The target is an antitoxin Xre/MbcA/ParS toxin-binding domain-containing protein from Paraburkholderia, possibly just one domain of it: MNSTTDELMSLVADHTIATALWGCLKSDAIRWLYSEVPMLDNQRPIDPLTSSEGTQRVKWILVSSPWW

The starting binder is an antibody Fv: VH: EVQLLESGGGLVQPGGSLRLSCAASGFTISNHDMMWVRQAPGKGLEWVSGIKRYVDITVYADSVKGRFTISRDNSKNTLYLQMNSLRAEDTAVYYCAYDSDIYTPSLGLDIWGQGTMVTVSS VL: DIQMTQSPSTLSASVGDRVTITCRASQSVYDYLAWYQQKPGKAPKLLIYKASSLQSGVPSRFSGSGSGTEFTLTISSLQPDDFATYYCQQSYDKLTFGQGTKVEIK

Modelled complex:
Amino acid sequence: MNSTTDELMSLVADHTIATALWGCLKSDAIRWLYSEVPMLDNQRPIDPLTSSEGTQRVKWILVSSPWW
Amino acid sequence: EVQLLESGGGLVQPGGSLRLSCAASGFTISNHDMMWVRQAPGKGLEWVSGIKRYVDITVYADSVKGRFTISRDNSKNTLYLQMNSLRAEDTAVYYCAYDSDIYTPSLGLDIWGQGTMVTVSS
Amino acid sequence: DIQMTQSPSTLSASVGDRVTITCRASQSVYDYLAWYQQKPGKAPKLLIYKASSLQSGVPSRFSGSGSGTEFTLTISSLQPDDFATYYCQQSYDKLTFGQGTKVEIK
Repeated sequence: MNSTTDELMSLVADHTIATALWGCLKSDAIRWLYSEVPMLDNQRPIDPLTSSEGTQRVKWILVSSPWW
Repeated sequence: EVQLLESGGGLVQPGGSLRLSCAASGFTISNHDMMWVRQAPGKGLEWVSGIKRYVDITVYADSVKGRFTISRDNSKNTLYLQMNSLRAEDTAVYYCAYDSDIYTPSLGLDIWGQGTMVTVSS
Repeated sequence: DIQMTQSPSTLSASVGDRVTITCRASQSVYDYLAWYQQKPGKAPKLLIYKASSLQSGVPSRFSGSGSGTEFTLTISSLQPDDFATYYCQQSYDKLTFGQGTKVEIK
């Protein structure tokens, strides 16, 4: 049982995105959701994830990042 | 020596489907972010789709979202593009490509296949 | 989506000329910009990545500069092999290519 995965599922309604966050960031995923990210114009990822356009942007950041 | 080889192109009627393949050799496809890029005859380059290494996070250009699906089969070291509900404007040469720098990728795509032609015509 | 606009669309030049192609982004792409060369019937070839870094195997007469919204590809002394179409590409938000610049013999 992974407490980070459980918390991600509770914070991010879209399970595909929650799985992607765990896959890319592991234990850092929650902190990243609340951190100001330069590629998001210093927004916190938790905020744009509330819209379709913001979700697309977060998915692009996950695809284009060297995380892993 | 690294190679990408696209296949599966051909002539198809509007509304039809095709699946493109991109067979990779000389590297392990699951270790890299992979892209599909297309070019209509006499036109410029247009990005189509991408898939993240290791995990199946996928992204699409708005022009193909809902109709195209990128995927890979790691056991065959092959990238796919399933194209459904094809339109005349999807007529193009389709390339697979990637940025071979796995540590500091810029998505400057340095490795390309030769392309496969898809023609969508009545 | 971020739009990339190249100028000029077509450029006539002679061997030995200094050639400059510009690319403008509709919003800042920082340094997430690449330049490609393409010849008819062939896949694009990466020349410059991260706005100014020269790709391995590319002649040093090619250089890139700029950041944010305005970028330049320069060929310091045009060679016969350089007659081709050139594209810029941003990767800050998805991938978007410029419309291309064809460099033709004068």

The target site comprises helical stretches at T16–C24 and Q56–S64, with loop residues M39, D41 and P66–W68. Heavy-chain CDR-H2 lies against target A20, L62, V63 and W68, light-chain CDR-L3 meets target M39 and R57, and both chains touch target W60. Numbering runs sequentially along each chain.

All structures and binding effects here are model predictions, not experimental findings. Each mutant is made from and compared with the incumbent, the best design so far.

## Mutant 1

The changes are heavy-chain K52->M, Y54->H and P105->G. K52 packs against target C24, L62 and V63 and hydrogen-bonds to the backbone of L62 and S65. Y54 touches target W68, and P105, in CDR-H3, touches target P66.

The calculation favors this mutant, which becomes the incumbent. M52 trades the hydrogen bonds and target C24 for W68, keeping L62 and V63. H54 retains target W68, while G105 only grazes the target. Methionine plausibly suits this nonpolar patch better than a charged lysine, but no single change can be credited.

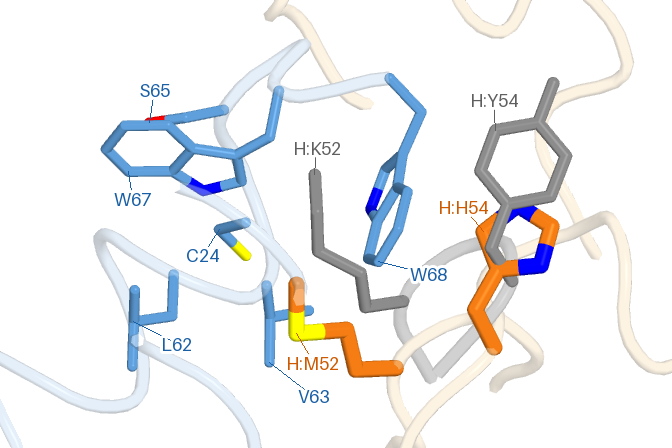
Heavy-chain K52->M and Y54->H near target L62, V63 and W68, with old side chains gray, new ones orange and target residues blue. Only one of the repeated predictions is pictured each time, with dashes for its possible hydrogen bonds; a bond that most other predictions lack is treated as absent in the text.

## Mutant 2

Heavy-chain R53->K and V55->I accompany light-chain L95->T. The old residues rest on target W68, A20 and W60, respectively.

The set is predicted to be neutral, and the incumbent stays. All three contacts survive, and I55 adds target T19. Similar packing may explain the similar result, though opposing effects could cancel.

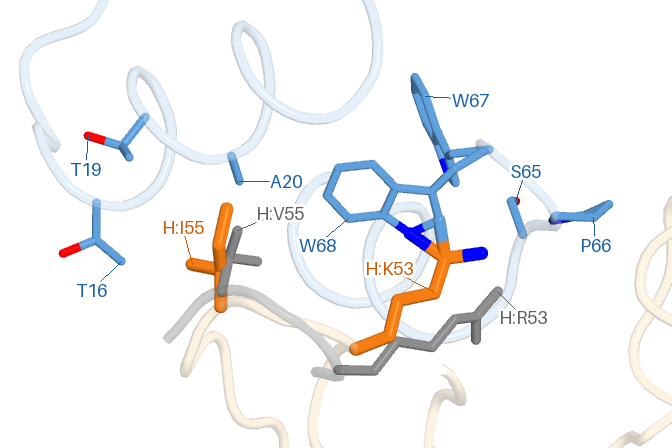
Heavy-chain R53->K and V55->I near target T19, A20 and W68.

## Mutant 3

Heavy-chain V55->E puts an acid in place of a valine touching target A20.

The mutant is inferior by the score. E55 still touches A20, so the contacts do not explain the loss.

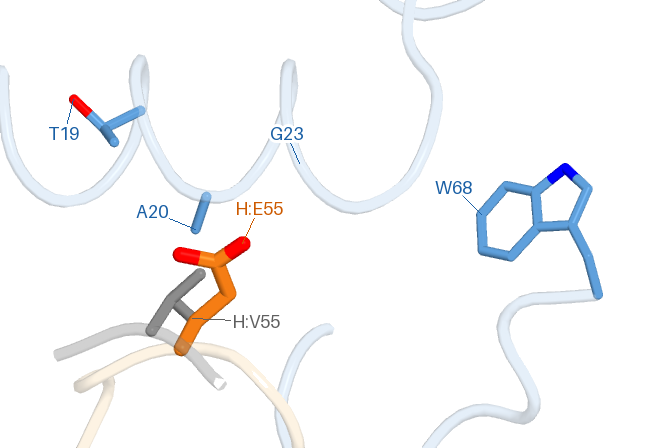
Heavy-chain V55->E near target T19, A20 and G23.

## Mutant 4

Heavy-chain M52->A and R53->L join light-chain Y92->D. M52 contacts target L62, V63 and W68, and R53 shares W68. Y92 packs against target M39 and R57 and hydrogen-bonds to R57 and W60.

The calculation strongly disfavors the combination and finds no reliable pose. Shrinking several side chains probably strips packing from both ends of the site, but their effects cannot be separated.

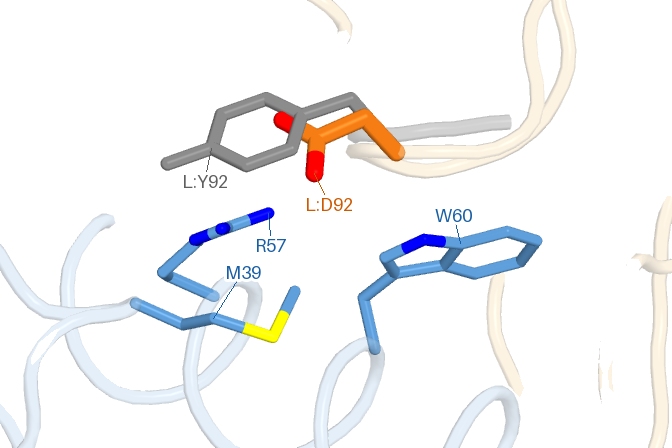
Light-chain Y92->D laid onto the earlier design's pose, with target M39, R57 and W60.

## Mutant 5

Heavy-chain M52->I alone replaces the side chain spanning target L62, V63 and W68.

This is predicted to be severely deleterious, and the complex cannot be modelled with confidence. Both residues are hydrophobic and similar in size, so shape may matter: isoleucine branches near the backbone, whereas methionine is long and flexible.

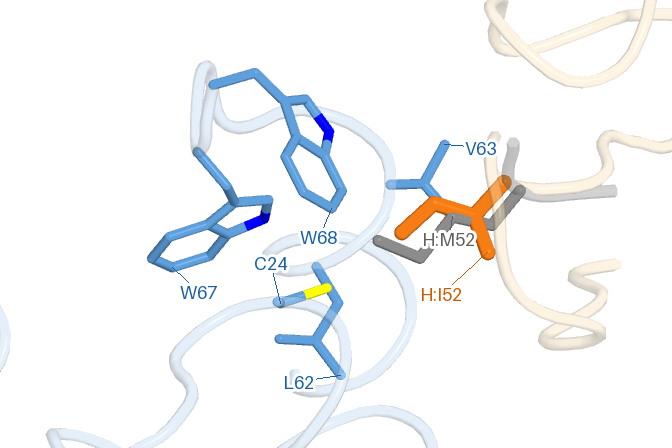
Heavy-chain M52->I with target L62, V63 and W68.

## Mutant 6

Heavy-chain R53->V shortens a side chain lying against target W68.

The calculation disfavors it. V53 has no persistent target contact, and heavy-chain M35 loses target W60. Reach is the likely issue, since arginine and lysine both extend to W68.

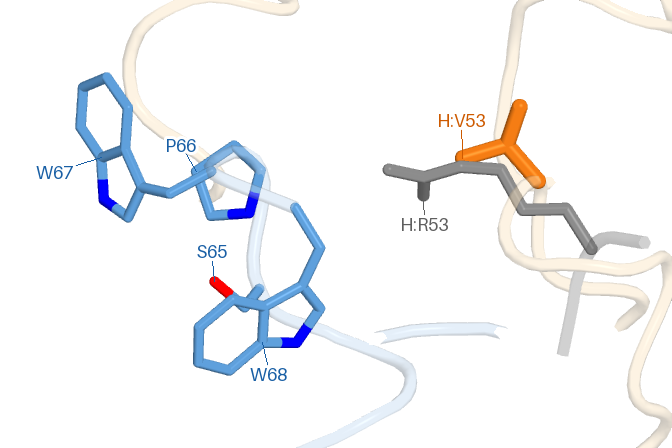
Heavy-chain R53->V near target P66, W67 and W68.

## Mutant 7

This mutant combines heavy-chain H54->R and I102->S with light-chain D93->L. H54 touches target W68, I102 brushes target P66, and D93 forms a salt bridge with target R57.

By the score it is far inferior, with no dependable pose. Leucine cannot form the salt bridge, a plausible cost, although either other change could contribute.

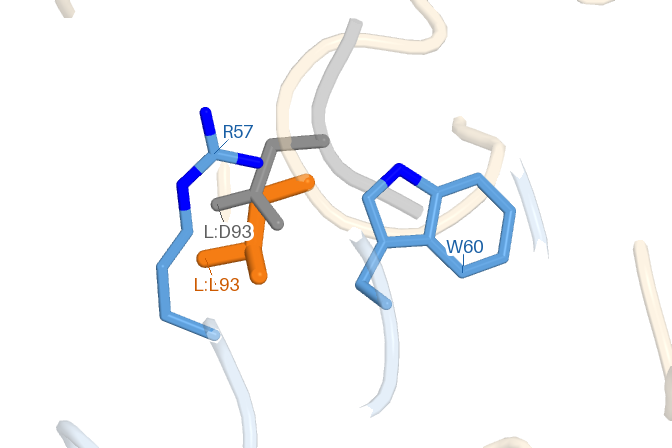
Light-chain D93->L with target R57 and W60.

## Mutant 8

Heavy-chain M52->V places a smaller branched residue at the contact with target L62, V63 and W68.

The change is predicted to be deleterious. V52 keeps L62 and V63 but misses W68, and heavy-chain I57 loses target V63. Valine seems too short to span the patch, though why it costs less than isoleucine is unclear.

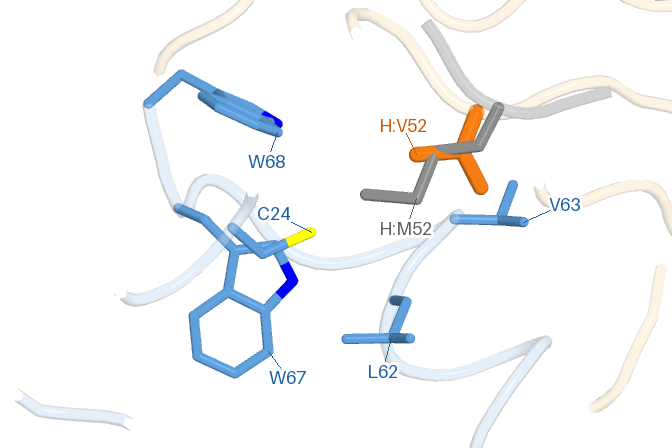
Heavy-chain M52->V with target L62, V63 and W68.

## Mutant 9

The heavy-chain changes are D33->Q, D56->N and L107->V. D33, in CDR-H1, packs against target V63, D56 skims target T16, and L107, in CDR-H3, contacts target W60 and S64.

Superior by the score, this mutant becomes the incumbent. V107 keeps both contacts, while Q33 and N56 touch the target only lightly. Heavy-chain W47 and H54 lose target W60 and W68, respectively. The contacts do not explain the gain, but removing two negative charges near a largely nonpolar surface may help.

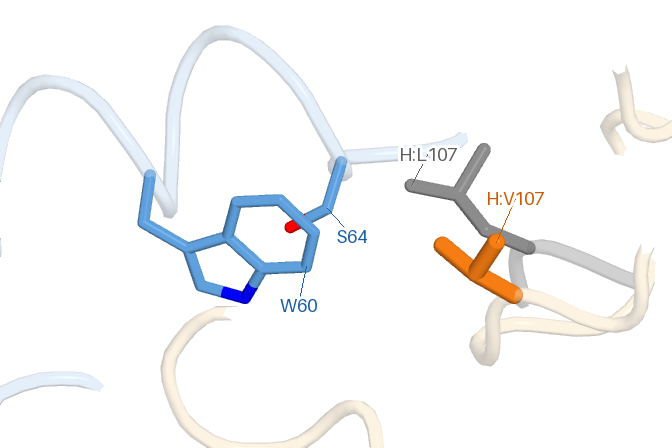
Heavy-chain L107->V with target W60 and S64.

## Mutant 10

Heavy-chain M52->I is made in the new incumbent, where M52 still bridges target L62, V63 and W68.

The calculation disfavors it heavily. I52 touches target C24, L62 and V63 but not W68, and heavy-chain V107 loses target W60. Contacts gained by heavy-chain Q33 and W47 evidently do not compensate. As with valine, branching and shorter reach are the likely problems.

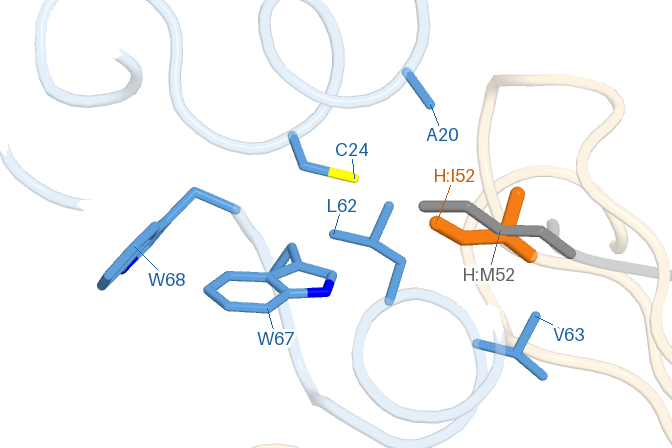
Heavy-chain M52->I with target C24, L62, V63 and W68.

## Mutant 11

Heavy-chain V55->E is made in the same incumbent, whose valine rests on target A20.

Here the change is predicted to be beneficial, and it is carried forward. E55 simply keeps the A20 contact. The reversal from mutant 3 points to the changes of mutant 9: with heavy-chain D33 and neighboring D56 replaced by neutral residues, a new acid may meet less repulsion.

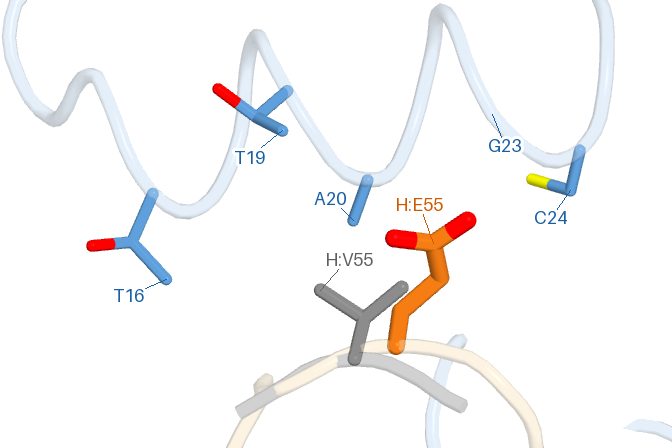
Heavy-chain V55->E near target T16, T19 and A20.

## Mutant 12

Heavy-chain V59->K alters a residue nestled against target K59, W60 and V63.

The result is much inferior by the score, and its placement on the target is uncertain. A long, positive side chain probably fits poorly into nonpolar packing beside the target's own lysine.

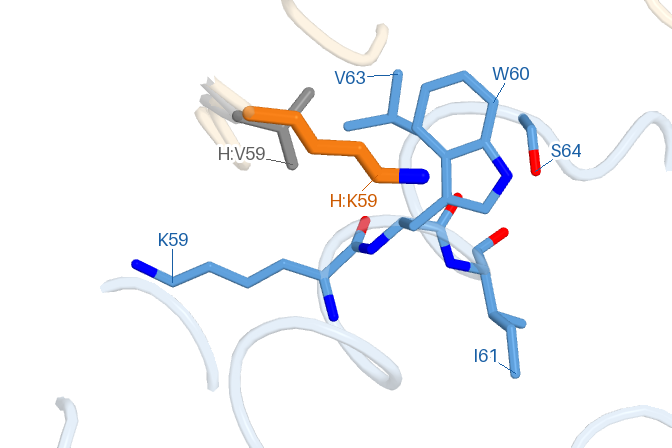
Heavy-chain V59->K laid onto the earlier design's pose, with target K59, W60 and V63.

## Mutant 13

Heavy-chain M52->A comes with light-chain Y32->S and D93->P. M52 spans target L62, V63 and W68, Y32 touches target M39, and D93 pairs with target R57.

Together they are predicted to be highly deleterious, yielding no trustworthy pose. Lost packing and a lost salt bridge are both plausible causes, and proline may also distort CDR-L3.

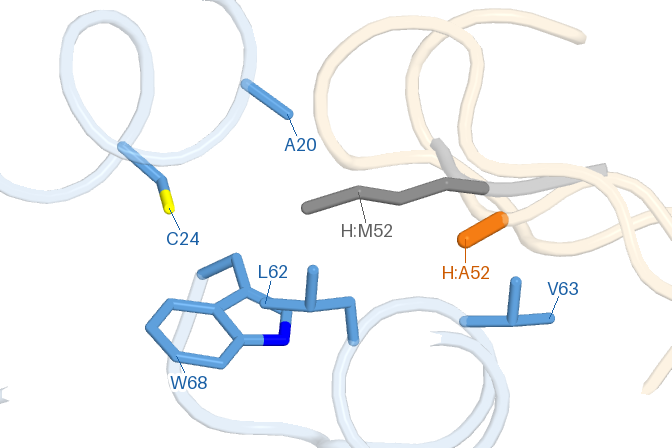
Heavy-chain M52->A laid onto the earlier design's pose, with target L62, V63 and W68.

## Mutant 14

Light-chain Y32->G removes the CDR-L1 ring that leans on target M39.

The calculation shows no clear preference, so the incumbent remains. G32 makes no lasting target contact, suggesting that the tyrosine's packing contributes little.

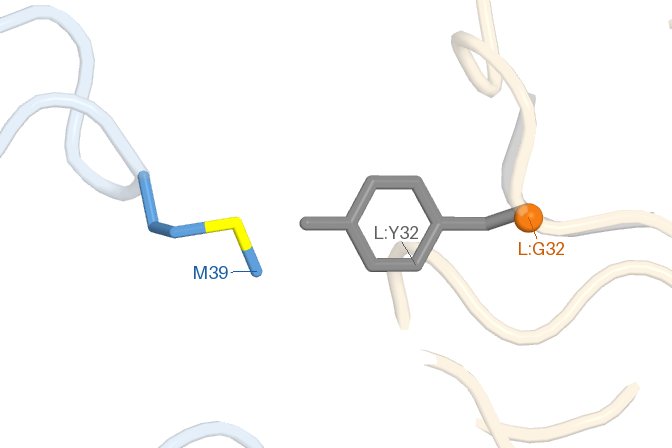
Light-chain Y32->G with target M39.

## Mutant 15

Heavy-chain R53->N joins light-chain S91->Y and Y92->R. R53 packs against target W68 and hydrogen-bonds to its backbone. The backbone of S91 bonds to target W60, while Y92 engages target M39, R57 and W60.

This mutant is strongly disfavored by the calculation. Heavy-chain N53 and M52 both lose target W68. Light-chain Y91 and R92 keep their backbone bonds to target W60. R92 gains a salt bridge with target D41 but leaves M39 and sits near the positive R57. Lost packing and repulsion probably outweigh the new ion pair.

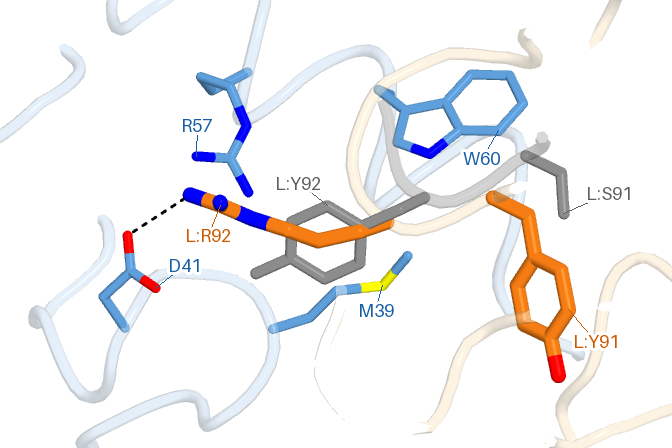
Light-chain Y92->R and S91->Y with target M39, D41, R57 and W60.

## What the target wants

The best design is mutant 11: VH: EVQLLESGGGLVQPGGSLRLSCAASGFTISNHQMMWVRQAPGKGLEWVSGIMRHENITVYADSVKGRFTISRDNSKNTLYLQMNSLRAEDTAVYYCAYDSDIYTGSVGLDIWGQGTMVTVSS VL: DIQMTQSPSTLSASVGDRVTITCRASQSVYDYLAWYQQKPGKAPKLLIYKASSLQSGVPSRFSGSGSGTEFTLTISSLQPDDFATYYCQQSYDKLTFGQGTKVEIK

It carries heavy-chain D33->Q, K52->M, Y54->H, V55->E, D56->N, P105->G and L107->V. It is far superior to the start by the score, and its predicted interface is moderately confident.

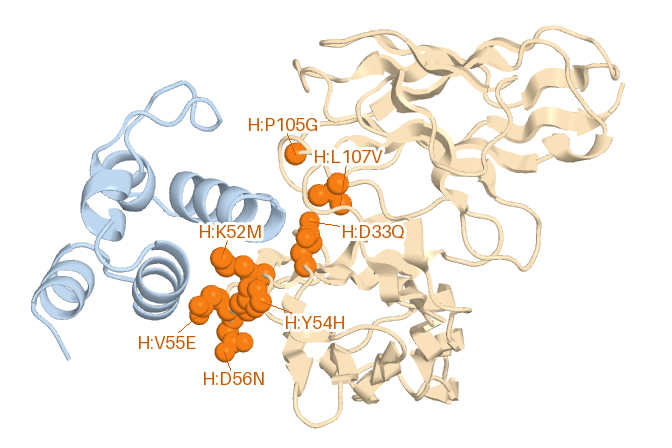
The final complex, with the target pale blue, the binder pale orange and side chains that differ from the start as orange spheres.

The predictions favor a flexible, unbranched methionine at heavy-chain 52 across target L62, V63 and W68, a long side chain at heavy-chain 53 reaching W68, and a compact hydrophobe at heavy-chain 59. Glutamate at heavy-chain 55 is favored only once the changes at 33, 56 and 107 are present.

In the model, heavy-chain I57 packs against both target helices, and heavy-chain M35 and V107 and light-chain L95 surround target W60. Light-chain Y92 and D93 supply aromatic packing and an acid at target M39 and R57, and appear worth keeping, although they are changed only in combinations. Light-chain Y32 seems dispensable.

The predictions argue against branching at heavy-chain 52, shortening heavy-chain 53, and placing positive charge beside target K59 or, less certainly, R57.